Interviewer: What surface does the binder cover on this target, the lipid A 3-O-deacylase PagL?

Designer: A largely hydrophobic patch on the helices near the start of the chain, plus a neighbouring helix and strands, with an arginine at one end and polar residues at the other. All structures and binding effects here come from computation, not measurement.

Interviewer: The target sequence is MDSRFAVFFFILGGTDTYLNDCPSDCLQQSQAPERFHIQYGDTYFQEDDIGEEIFVSYDLPKRYGAVQPTFGASLTTDDDFWVGAGGKWSTERISDSPIFIELSLMPGVYFNGDGPDLGFPLQWRGSLGAGVNFGDTGSISVFFDHRSNANATEVNPGIETVSIRLSYQLQ

The starting design, an 82-residue minibinder, is QLERLRALHKKNRQEIQDDFPPDHPHLNTVLQIFDAGASYYIKEVEDDLDDDDDDGEDDVEEVEMMLKIMMIVLKIQLKKHQ

Predicted starting complex, target first:
């Protein structure tokens, strides 16, 4: 269950890298849109609505192969805090459509407030979202996020979040 | 439950195959990737259903969405290289 996002990310990102980059340089560096994101949504633990989350993230203006580095931080209404960094992949790399599907996978550190004990402070955040770009300015999207320790221990309770995201392209 | 996922796997695989010429340079590779991914997720759901936990319908729905998204993205890749 908790590996679903990692496997999904590597299947879709790996296919992109294999088909589009490997003819010349599999992990070639390229330009990518620099973006700042803010999203707000409901958090769930074991299917119970436990509160709300604000999550902010920043995308570096470069890619390595198909993957764009990204950083993020979140805070919930229970004062649970998470900060991390990882990689992002989006269909905008393989399509000219303003509609996009985006995946990300970020390791990070979870600081427990009044919310659920997640068993281990190292937490992976997996993200799947879809949205619409408005030229080179911004976008609106919906996101599903999952945090877990990815079976680093046998006890691996997770938090899910469903959010609306607003994004602004810096360059 | 599993029958629904196996039917979706076959349907989506056939849709990929039908939308592209059989001599497409990447069709077989993409079909192999799709089959590997679908088999992984169906196996994961099957293993979850062998537990004493009875909330497998949410897992089936999540995997159905993932299989559909996987098909959509892989077809975009094939169209780009056609």

Every change is in the binder. The first is Q77K. In helix 3, Q77 rests against target L19 and I94 and hydrogen-bonds to N20. Is this mutant predicted to retain, exceed or fall short of the starting binding?

Designer: It falls far short, and the model cannot place it reliably. Lysine trades a neutral amide for a longer, charged side chain, which may suit this partly hydrophobic spot poorly.

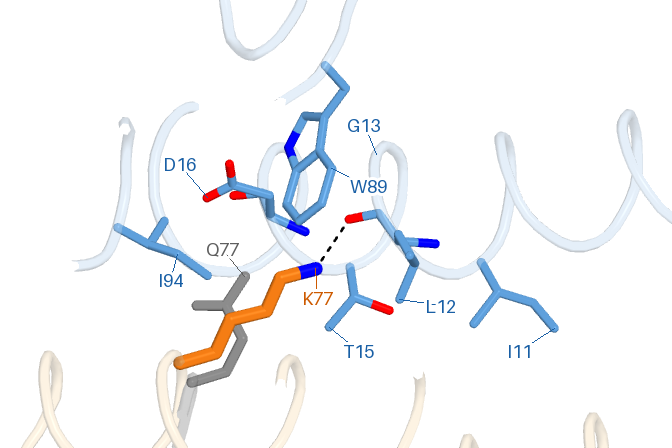
Q77K near target T15, D16 and I94, with the old side chain gray, the new one orange and target residues blue. These views use one predicted model apiece and draw its polar contacts as dashes; only those that persist from model to model count as bonds in the text.

Interviewer: Take I33S with D58K. I33, in helix 2, touches target T15, and D58, in helix 3, sits near the like charge of target E47. What happens to predicted binding?

Designer: It likely stays put, so neither change is kept. S33 hydrogen-bonds to T15 and K58 forms a salt bridge with E47, while binder H81 loses target L19. Gains and losses may cancel.

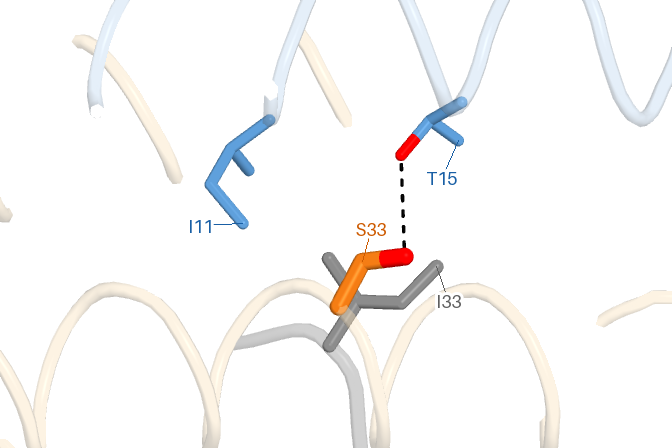
I33S beside target I11 and T15.

Interviewer: In helix 3, E62 forms a salt bridge with target R4, which V63 only grazes. Do E62D and V63E do anything to binding?

Designer: Yes, they are predicted to weaken it, and no dependable pose emerges. The shorter aspartate may reach R4 poorly, or another acid may crowd an already acidic helix.

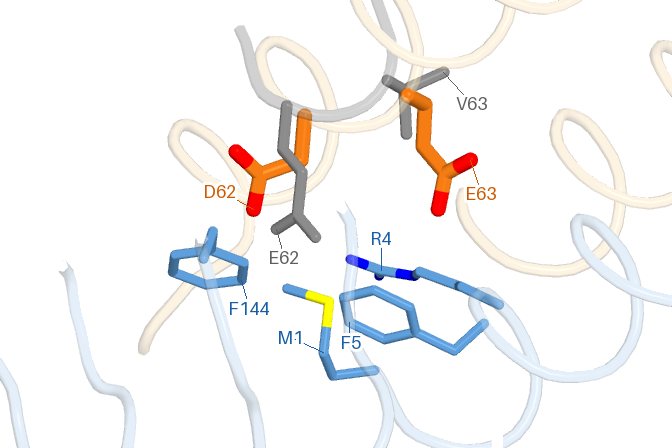
E62D and V63E with target M1, R4, F5 and F144.

Interviewer: V45, in helix 2, also just brushes target R4. Is V45I deleterious?

Designer: No, it is predicted to be neutral, and valine stays. Isoleucine hardly reaches R4 either, so its extra carbon probably has little to contribute.

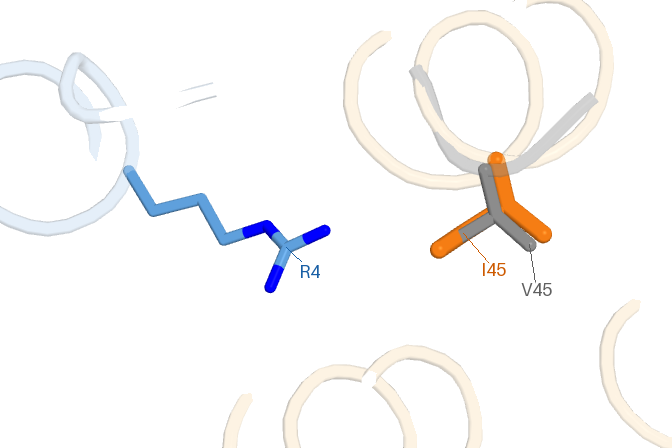
V45I near target R4.

Interviewer: E44, in helix 2, lies against target R4 in a salt bridge, and loop residue D55 is near target E47. Do E44Q and D55N raise, lower or preserve binding?

Designer: They preserve it in the prediction and are not kept. Q44 hydrogen-bonds to target S3 and R4, and N55 removes a like-charge pairing with E47. Hydrogen bonds may stand in adequately for this salt bridge.

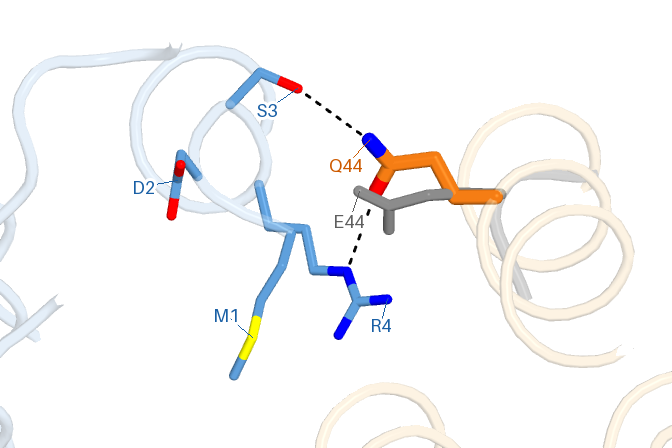
E44Q with target M1, D2, S3 and R4.

Interviewer: Now V63L and I76V, in helix 3. V63 skims target R4, and I76 leans on target I94. Does the mutant retain, exceed or fall short of the running best's binding?

Designer: It is predicted to fall short, with an uncertain placement. Valine may be too short to cover I94, though leucine at 63 could equally be responsible.

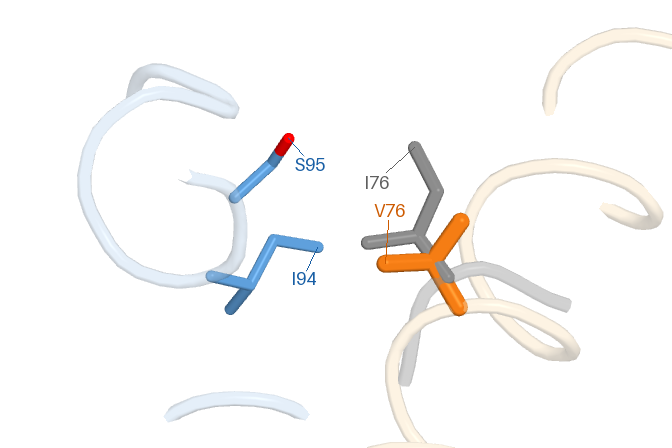
I76V beside target I94 and S95.

Interviewer: What happens with D59N and Q77S? D59, in helix 3, has a salt bridge with target R4, and Q77 touches target L19, I94 and N20.

Designer: Binding likely goes down. N59 still meets R4, through a hydrogen bond, but S77 scarcely reaches L19 and I94 and loses N20. Either the missing charge or the shortened side chain could explain it.

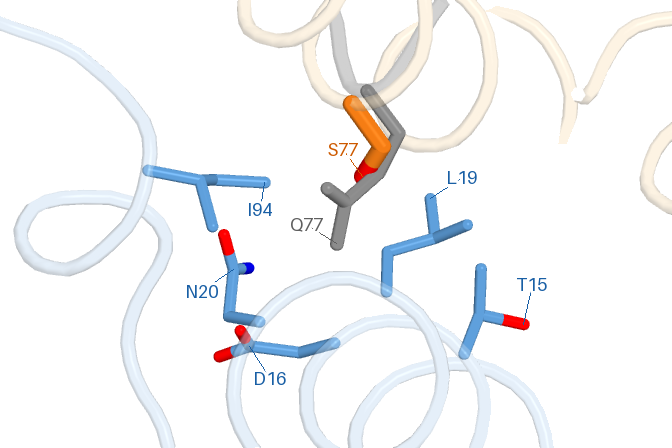
Q77S with target T15, D16, L19, N20 and I94.

Interviewer: I33S returns, with V63Q. I33 touches target T15, and V63 is at the fringe of target R4. Does this pair do anything to binding?

Designer: Yes, it weakens predicted binding. S33 again hydrogen-bonds to T15, and Q63 settles against R4. But binder D48 loses its R4 salt bridge, and binder Y41 loses its hold on target V7 and the F8 backbone. Since I33S appeared in a neutral mutant, suspicion leans toward V63Q, without proof.

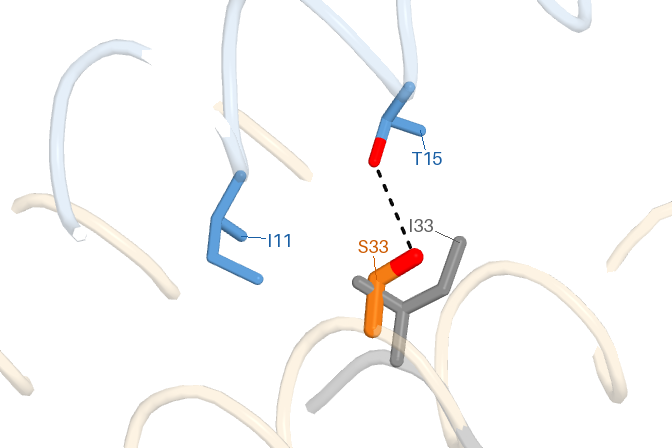
I33S next to target I11 and T15.

Interviewer: Are E44S and I76M deleterious? E44 has its salt bridge with target R4, and I76 contacts target I94.

Designer: No, they are predicted to be advantageous, and this mutant becomes the running best. S44 hydrogen-bonds to R4 through both side chain and backbone, M76 spans target T91 and I94, and binder V63 now rests on R4. Methionine's reach and a closer fit around the arginine may both help, but their effects cannot be separated.

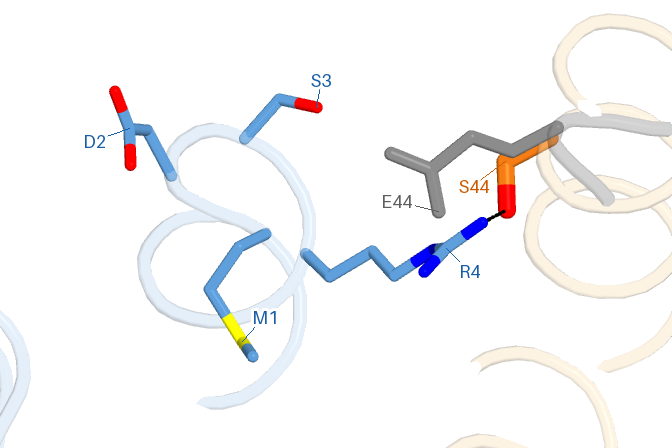
E44S with target M1, D2, S3 and R4.

Interviewer: On that background come E61K and Q77N. E61, in helix 3, has no lasting target contact. Q77 now touches target D16 as well as L19, I94 and N20. Is binding raised, lowered or preserved?

Designer: Preserved, by prediction, so the running best stands. K61 also stays clear of the target. N77 loses D16 but keeps L19, I94 and the hydrogen bond to N20, suggesting that a shorter amide can do the main job.

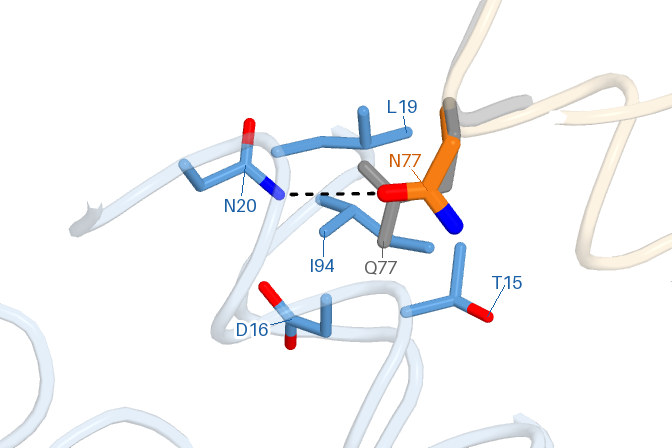
Q77N with target T15, D16, L19, N20 and I94.

Interviewer: Consider I33N and Q77T, with I33 against target T15 and Q77 holding those same contacts. Does the mutant retain, exceed or fall short of the running best's binding?

Designer: It is predicted to fall far short. N33 hydrogen-bonds to T15, while T77 keeps only L19, and binder K80 loses its hydrogen bond to target N20 too. Losing the amide at 77 is a plausible cause, consistent with the lysine and serine mutants, though I33N may contribute.

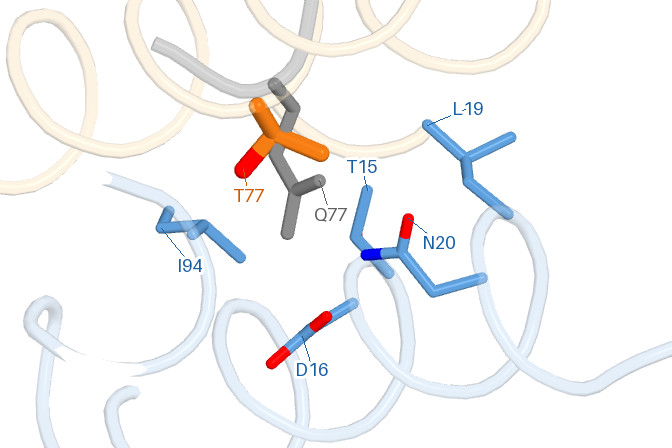
Q77T with target T15, D16, L19, N20 and I94.

Interviewer: Y41, in helix 2, lies over target R4, V7 and F8 and hydrogen-bonds to the backbone of R4 and F8. What happens to binding with Y41F?

Designer: It likely goes up by a large margin, making this the running best. F41 gives up those hydrogen bonds, keeps the packing and adds target I11. Binder M65 also gains target L128, and M70 gains L12. Burying a hydroxyl costs its interactions with water, so a plain ring probably suits this greasy patch better.

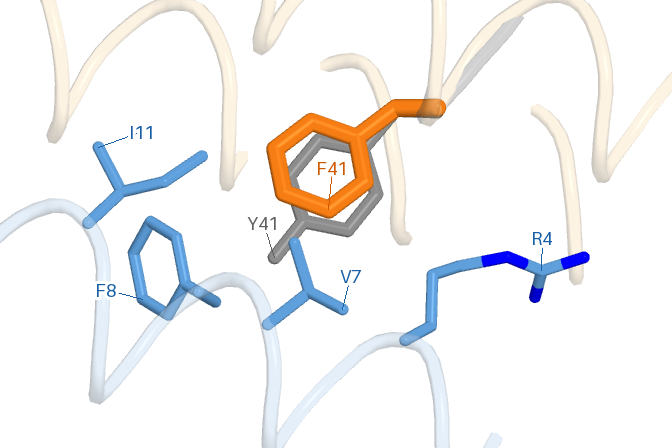
Y41F with target R4, V7, F8 and I11.

Interviewer: A36, in helix 2, makes no persistent contact with the target. Does A36G do anything to binding?

Designer: Not really, the prediction is neutral, and alanine stays. G36 makes no steady contact either, and glycine's usual cost to a helix does not show here.

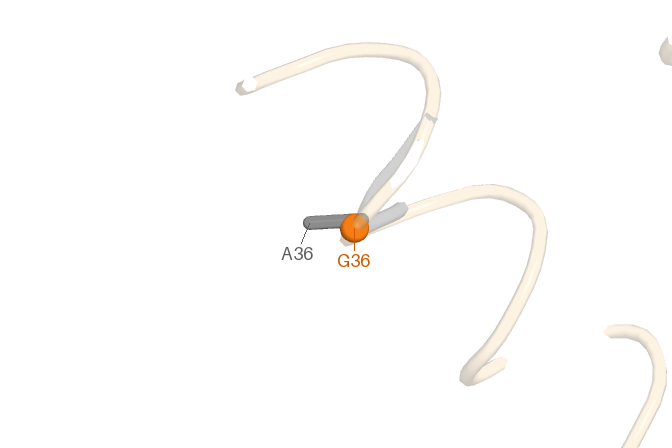
A36G, with no target residue close enough to draw.

Interviewer: M66, in helix 3, nestles against target R4, F5 and F8. Is M66R deleterious?

Designer: Yes, strongly so in the prediction. R66 hydrogen-bonds to the R4 backbone and still touches R4 and F8, but loses F5. Binder F41 loses target I11, and binder E62 loses its R4 salt bridge. A positive charge beside the target's arginine and phenylalanines probably disturbs both the charge pairing and the packing.

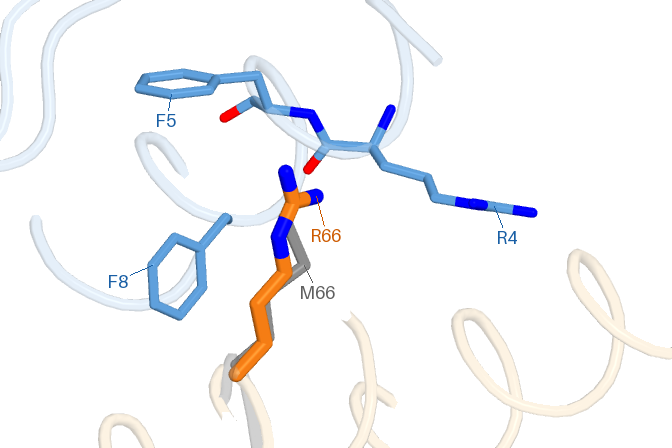
M66R with target R4, F5 and F8.

Interviewer: S39, in helix 2, has no stable target contact, and L74, in helix 3, sits on target T15. Do S39N and L74M raise, lower or preserve binding?

Designer: They raise predicted binding, and both are carried forward. N39 still has no regular partner, M74 stays on T15, and binder I33 loses T15. These contacts do not explain the gain.

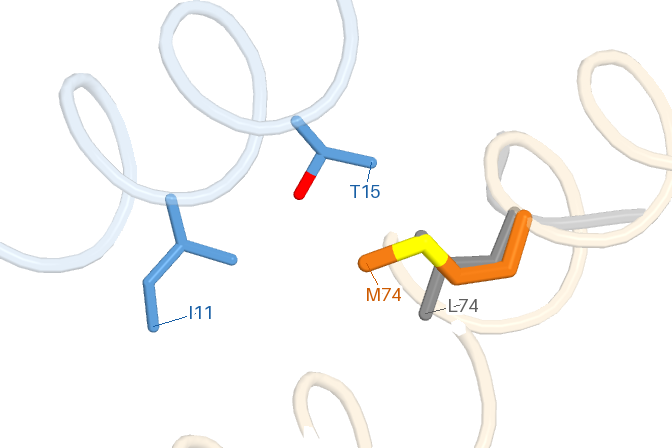
L74M beside target I11 and T15.

Interviewer: Which design comes out best overall?

Designer: That last mutant, carrying S39N, Y41F, E44S, L74M and I76M. It is predicted to bind far better than the start, with a confidently modelled interface.

Its sequence is QLERLRALHKKNRQEIQDDFPPDHPHLNTVLQIFDAGANYFIKSVEDDLDDDDDDGEDDVEEVEMMLKIMMIVMKMQLKKHQ

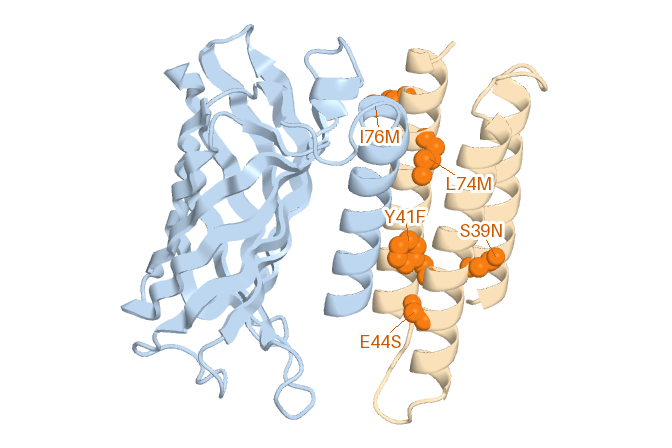
The final complex, with the target pale blue, the binder pale orange and side chains that differ from the start as orange spheres.

Interviewer: What does this target want from a binder?

Designer: The predictions favor a nonpolar centre. Binder F41 covers target V7, F8 and I11, and M66 covers F5 and F8. Binder M65, I69, M70 and V73 extend that face toward target L12, W89, I101 and L128. Methionines at 74 and 76 fit against target T15 and against T91 and I94, though each arrived with another change.

At one end, the favored designs surround target R4 with the acids D48, D59 and E62, while a small hydrogen-bonding serine serves at 44. At the other, they keep an amide at 77, glutamine or asparagine, that reaches target N20 while touching L19 and I94.

The predictions argue against a hydroxyl on the ring at 41, arginine at 66 and lysine at 77. Less certainly, because the changes came in pairs, they disfavor serine or threonine at 77, replacing V63, and altering D59 or E62. A new hydrogen bond or salt bridge is no guarantee of better predicted binding, especially if it costs the hydrophobic fit.